Nanobody mutations against a DUF4102 domain-containing protein

The target was a DUF4102 domain-containing protein from Enterobacteriaceae: MALTDKQARSAKPSDKPYKLADTLGLYLLVKPNDFRIWYFKYRFEGKESGVSFGPYPETSLALAREKRDATRRVLKSGFTPSQQRRDEKRLSMND

The starting nanobody, numbered sequentially along its chain, was: EVQVVESGGGLVQPGGSLRLSCAASGFTFNSIYNAMAWYRQAPGNQHERVAIITPDNFKLYPDSVKGRFTISRDNAKNTGYLQMNSLKSEDTAVYYCARLKIYPGRDDVIIYWGQGTQVTVSS

Co-folded model of the target and the binder:
């Protein structure tokens, strides 16, 4: 279920932190002090972890999604046989 | 011209350390569209990615080098580094710095290598 910019902008703080999920592991954490922080949840070598992409609105929904997509492609590039082979092909075609 | 140039390779005894450098020109690592990685290749083997630093400065390593290798970058100098500690004979390889170029809307990254620098771990 994709988050809308209106939902991110109009989110209200609560007495406990809560998450507004976007897709593909991206979510906005809304804290009781009204800080809103982008996080990206991912898996690497079978382990789940997360990284912050910075605060909303300084990091827009569009930018957070770009950071998610960039990070996802980078994570995939070194650890699947087909992605590894594509990377090697592009390297040999460079110059 | 877009380049990455590796340096710092050499001969070292098992248990030793080396620090590799990766000087970038024609682009900047300080961008959400550029990641940096280190790859290595021993004779007869496929390339292995041994370290990556994402545009958001997140660092990842395969289990074979985790705890021994550290990737970093200095955006002011536009230079990346690979610190290699507790080196083993199986770490012997040519090490390549790579720029991983990300284009919005593409399903892959494009990888630009340098010329490589030889690391030999031998007693």
């Amino acid at each position: 279920m994709a988050l809308t910019d209106k939902q991110a902008r109009s989110a209200k703080p609560s007495d406990k932190p809560y998450k507004l999920a976007d897709t593909l592991g991206l979510y906005l954490l809304v804290k009781p002090n009204d800080f809103r922080i982008w996080y990206f949840k991912y898996r690497f070598e079978g382990k789940e972890s997360g990284v912050s992409f910075g605060p909303y609105p300084e990091t827009s929904l569009a930018l957070a999604r770009e950071k998610r997509d960039a990070t996802r492609r980078v994570l995939k590039s070194g650890f699947t046989p087909s992605q590894q082979r594509r990377d090697e092909k592009r390297l040999s075609m460079n110059d | 011209e877009v380049q990455v140039v590796e340096s710092g390779g050499g001969l070292v005894q098992p248990g030793g350390s080396l620090r590799l450098s990766c000087a970038a020109s024609g682009f900047t690592f300080n961008s959400i569209y550029n990641a940096m990685a280190w790859y290595r290749q021993a004779p007869g083997n496929q390339h292995e990615r041994v370290a990556i630093i994402t545009p958001d400065n997140f660092k990842l390593y395969p289990d074979s080098v985790k705890g021994r290798f550290t990737i970093s970058r200095d955006n002011a100098k536009n230079t990346g580094y690979l610190q290699m500690n507790s080196l083993k004979s199986e770490d012997t390889a040519v090490y390549y710095c790579a720029r991983l170029k990300i284009y919005p809307g593409r399903d892959d990254v494009i990888i630009y290598w340098g010329q490589g620098t030889q690391v030999t771990v031998s007693s």

All structures and binding changes were computed predictions, not laboratory measurements.

The first step changed the binder's Leu60 to Val and Tyr61 to Phe in CDR2, and Val109 to Trp in CDR3. In the modelled complex, this variant bound about as favorably as its parent, the starting design, which was retained. The parent had no reliable placement on the target. In the variant, Val60 lay against target Phe44 and Phe79, with Phe61 grazing the latter. Trp109 rested on target Val74, Gln83 and Asp87, hydrogen bonding to Asp87 and, through the backbone, to Arg90. These plausible contacts brought no predicted gain.

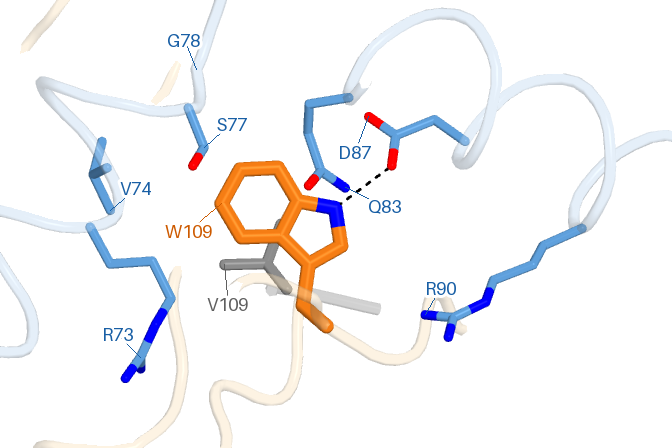
Val109 to Trp, with the old side chain gray, the new one orange, and target residues including Val74, Gln83, Asp87 and Arg90 blue. Only one of the repeated predictions is pictured each time, with dashes for its possible hydrogen bonds; the text goes by what most predictions agree on, which may be fewer bonds.

Tyr103 to Arg, in CDR3, was predicted to be equivalent to the parent and was not kept. The arginine only brushed target Arg73, an unlikely partner for another positive charge.

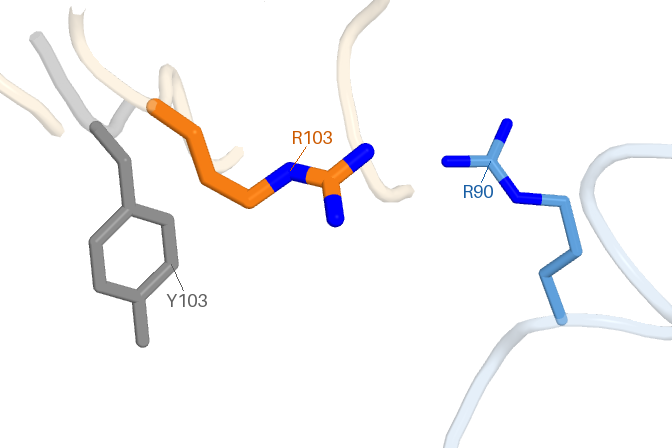
Tyr103 to Arg, with target Arg90.

With Ile52 to Leu and Asp56 to Lys in CDR2, plus Val109 to Tyr in CDR3, predicted binding went down. Neither parent nor variant settled convincingly on the target, so the charge reversal at position 56 was only one possible cause.

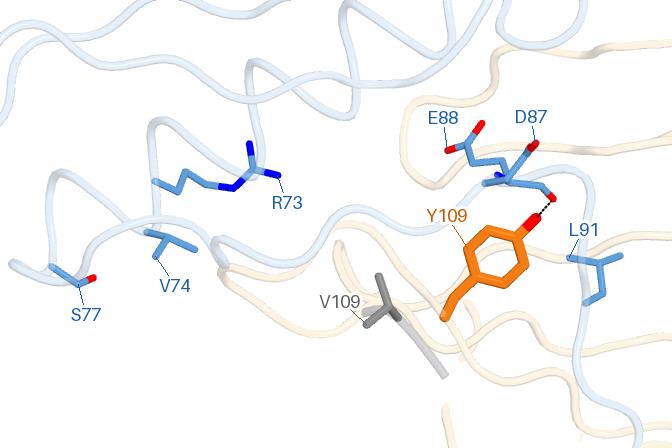
Val109 to Tyr, with target residues including Val74, Asp87 and Leu91.

Phe58 to Arg in CDR2, together with Asp107 to Tyr and Ile111 to Leu in CDR3, was expected to make a looser binder. The set added a positive charge and removed a negative one, but there was no dependable binding geometry to explain the loss.

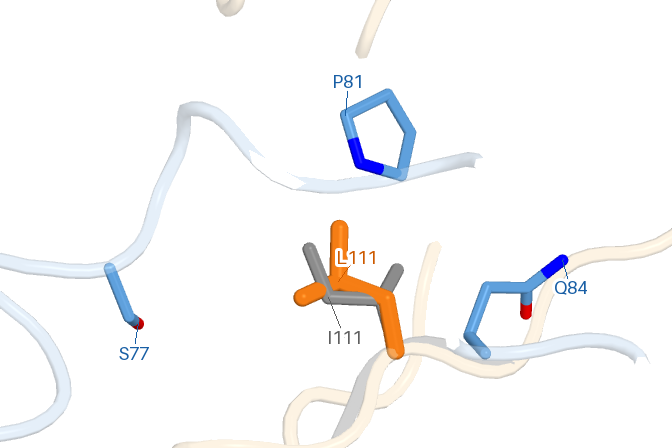
Ile111 to Leu, with the old binder laid onto the new pose and target Ser77, Pro81 and Gln84.

Changing Asp107 to Thr alone left predicted recognition essentially unaltered. The small, neutral threonine made only glancing contact with target Arg73, and the starting design remained the parent.

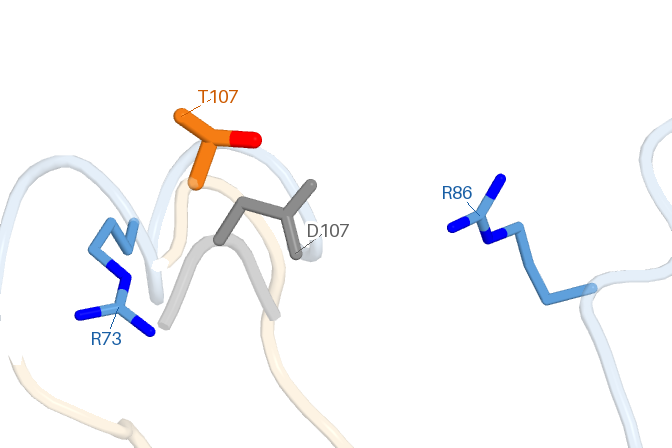
Asp107 to Thr, with target Arg73 and Arg86.

For Ile110 to Asn in CDR3, the computed change in binding was negligible. A polar amide replaced a branched hydrocarbon, and the binder's placement stayed uncertain.

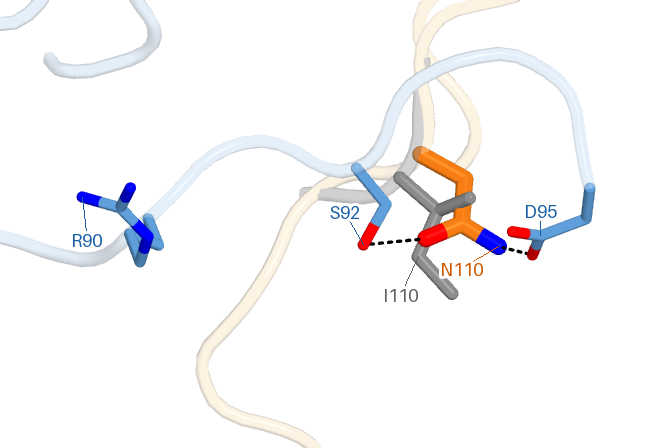
Ile110 to Asn, with target Arg90, Ser92 and Asp95.

Next door, the Ile111 to Ser variant bound about as favorably as the parent in the model. The serine skimmed target Gly78, Gln84 and Asp87, probably too lightly to matter, and was not carried forward.

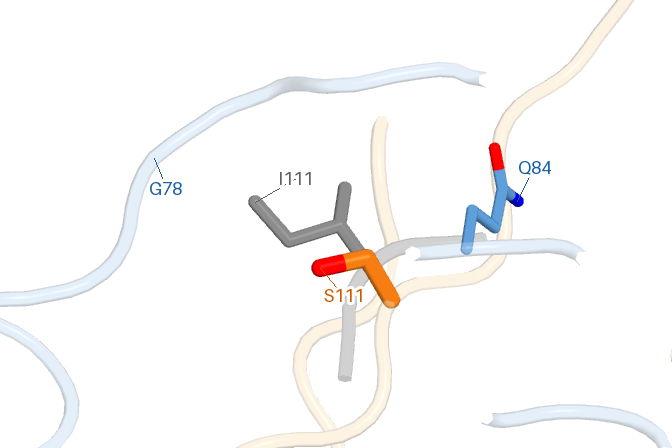
Ile111 to Ser, with the old binder laid onto the new pose and target Gly78 and Gln84.

Tyr33 to Glu, in CDR1, was also computed to be equivalent to the parent. Exchanging the aromatic ring for a carboxylate left the complex poorly defined.

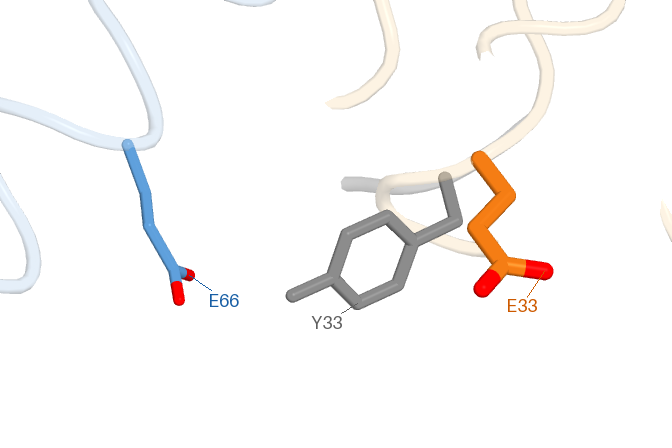
Tyr33 to Glu, with target Glu66.

With Leu60 to Met in CDR2, and Arg106 to Tyr and Asp107 to Trp in CDR3, predicted binding fell. Neighboring charged residues had become bulky aromatics, but no trustworthy contacts were available to show whether that was the cause.

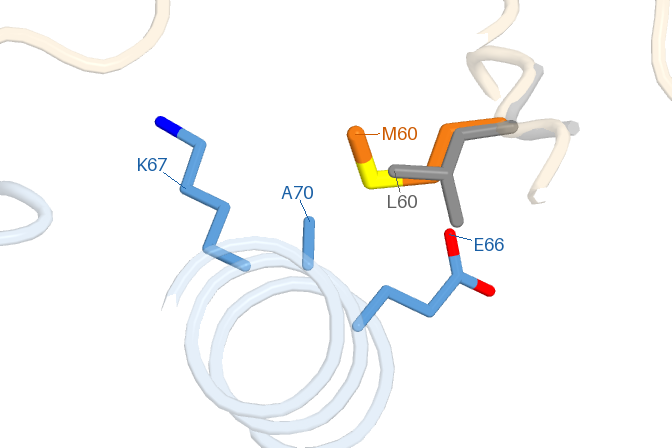
Leu60 to Met, with the old binder laid onto the new pose and target Glu66, Lys67 and Ala70.

Combining Leu60 to Phe, Val109 to Ala and Ile111 to Phe gave a looser predicted binder than the parent. Redistributing hydrophobic bulk across CDR2 and CDR3 produced no credible docking arrangement, leaving the loss unexplained.

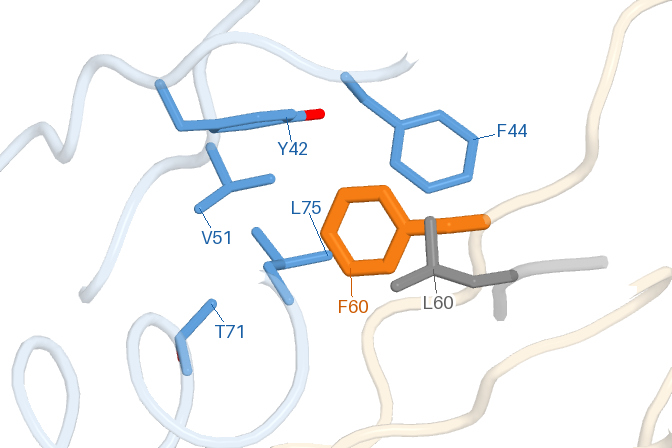
Leu60 to Phe, with target residues including Tyr42, Phe44 and Leu75.

When Tyr33 to Arg was made in CDR1, modelled recognition stayed much the same. The arginine found no lasting partner on the target. Neither charge had helped at this position, and the parent was still the starting design.

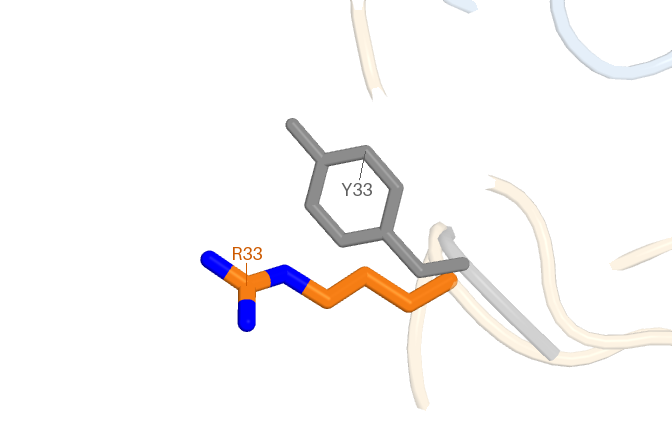
Tyr33 to Arg, with the old binder laid onto the new pose and no target residue close enough to draw.

For Tyr33 to Asn in CDR1, with Tyr103 to Arg and Ile111 to Asp in CDR3, the computed change was a large increase in binding, and this variant became the parent. The binder now had a defined placement, yet the mutated residues contributed little direct contact. Asn33 had no stable partner, Arg103 grazed target Arg73, and Asp111 just reached target Gln84 and Arg85.

An aspartate near Arg85 may have offered some charge complementarity, or the mutations may have changed how the loops were presented. Tyr103 to Arg had made no appreciable difference alone, and the other two were never isolated, so the gain belonged to the combination.

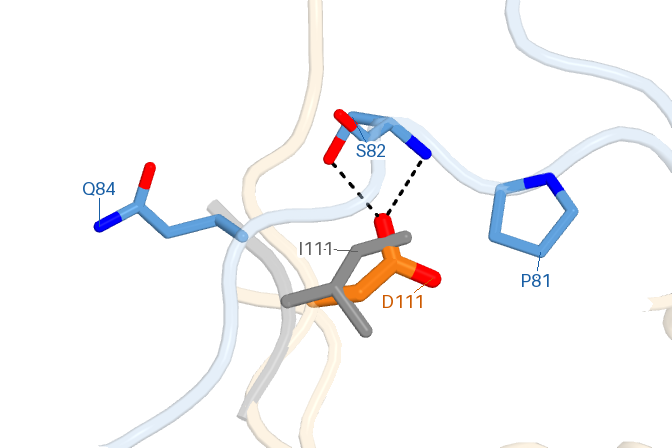
Ile111 to Asp, with the old binder laid onto the new pose and target Pro81, Ser82 and Gln84.

The next step made Arg106 to Tyr, Asp107 to Trp and Asp111 to Asn, all in CDR3. In the modelled complex, this variant bound far less favorably than the new parent and was dropped. In the parent, Arg106 made a backbone hydrogen bond to target Arg73, Asp107 formed a salt bridge with target Lys76, and Asp111 lay at the edge of target Gln84 and Arg85. The variant could no longer be placed reliably. Removing two carboxylates from a loop facing basic residues was a plausible cause, although the added rings could also have disturbed the loop.

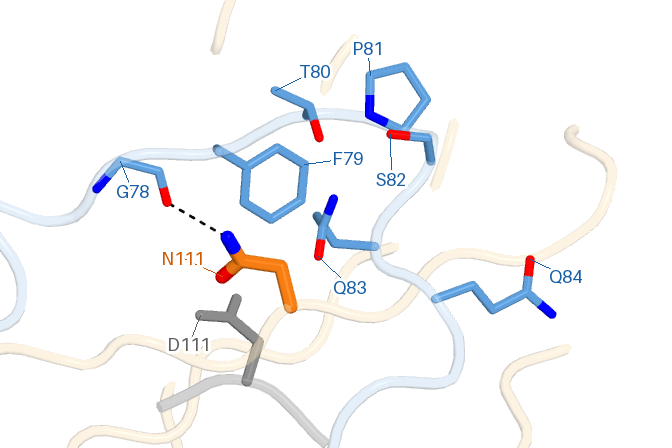
Asp111 to Asn, with the target stretch from Gly78 to Gln84.

Phe58 to Leu, alone in CDR2, was predicted to bind much more strongly than the parent and was carried forward. The phenylalanine had sat against target Tyr42 and Val51 on the strands and Thr71 and Leu75 on a helix. Leucine kept the contacts with Tyr42, Val51 and Leu75 but no longer reached Thr71. Since it gained no partners, the likely explanation was fit: a smaller, more flexible side chain may have settled more easily into this largely hydrophobic patch.

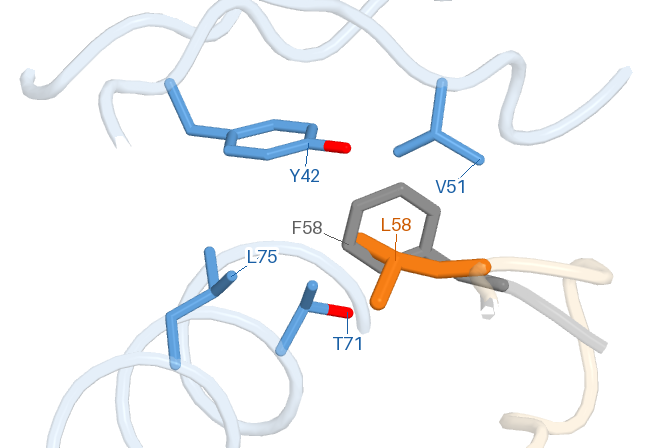
Phe58 to Leu, with target Tyr42, Val51, Thr71 and Leu75.

With Ile32 to Trp in CDR1, Ile52 to Ser in CDR2 and Arg103 to Leu in CDR3, predicted binding went down, and the parent stood. Trp32 kept the isoleucine's contacts with target Glu66 and Lys67 and added Leu63, while Leu103 only brushed target Arg73, as the arginine had. Ser52, however, lost the isoleucine's packing against target Val74 and Phe79.

Elsewhere, binder Arg49 lost its hydrogen bond to the backbone of target Gly78, binder Leu60 came away from target Leu75, and binder Asp108 approached the like charge of target Asp87. Losing hydrophobic support at position 52 may have loosened the surrounding interface, though that mutation was not tested alone.

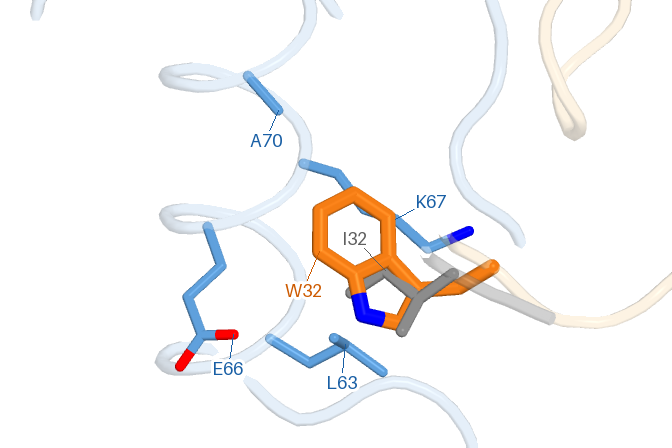
Ile32 to Trp, with target Leu63, Glu66, Lys67 and Ala70.

Pro55 to Phe, in CDR2, was expected to make a looser binder than the parent and was not kept. The proline had no consistent target contact, whereas the phenylalanine leaned on target Lys67. The binder shifted, bringing its Thr54 against target Val74 and its Trp113 against target Arg85. The proline may have been holding the loop in a useful shape, or accommodating the ring may have cost more than the new contacts returned.

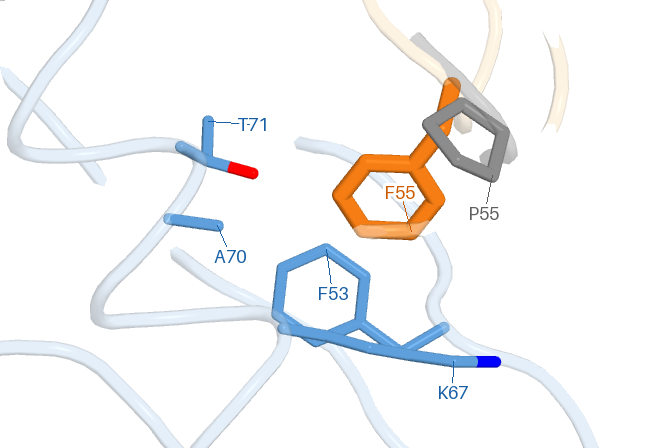
Pro55 to Phe, with target Phe53, Lys67, Ala70 and Thr71.

The best design overall carried Tyr33 to Asn, Phe58 to Leu, Tyr103 to Arg and Ile111 to Asp. It had a confidently modelled interface and was predicted to bind far better than the start.

Its sequence was: EVQVVESGGGLVQPGGSLRLSCAASGFTFNSINNAMAWYRQAPGNQHERVAIITPDNLKLYPDSVKGRFTISRDNAKNTGYLQMNSLKSEDTAVYYCARLKIRPGRDDVIDYWGQGTQVTVSS

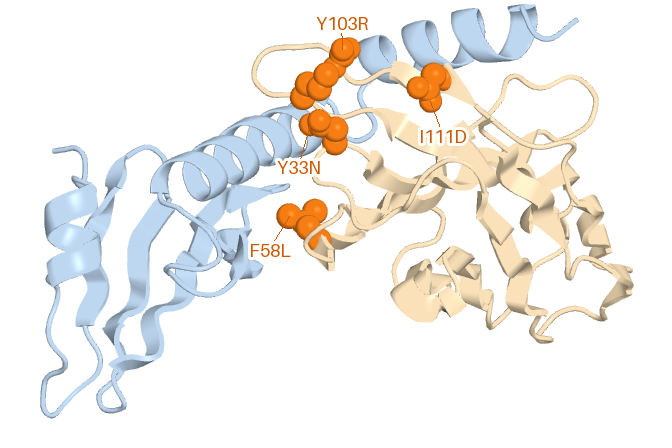
The whole final complex, with the target pale blue, the binder pale orange and the side chains that differ from the start as orange spheres.

The predictions favored a binder that covered the target's hydrophobic surface with medium-sized aliphatic side chains. The clearest case was Leu58, preferred to phenylalanine against target Tyr42, Val51 and Leu75. In the final model, binder Leu60 also covered target Phe44, Leu75 and Phe79, Ile52 met target Val74 and Phe79, and Ile102 met target Ala70 and Val74. Binder Val109, Ile110 and framework Trp113 lay along the target helix bearing Arg90 and Leu91.

Around that surface, the favored design matched charges. Binder Asp56 formed a salt bridge with target Lys67, and Asp107 now paired with target Arg86, while framework Arg49 and Lys66 paired with target Asp87 and Glu45, respectively. Binder Tyr39, His47 and Asp108 added hydrogen bonds to target Asp87, Glu88 and Ser77, in that order. Most of these roles were read from the model rather than isolated by mutation.

On balance, the predictions favored keeping those aliphatic and charged positions, Pro55, and the combination of Asn33, Arg103 and Asp111 despite its sparse contacts. They disfavored phenylalanine at 55 or 58, along with combinations that put serine at 52, reversed the charge at 56, or replaced the charged pair at 106 and 107 with aromatic rings.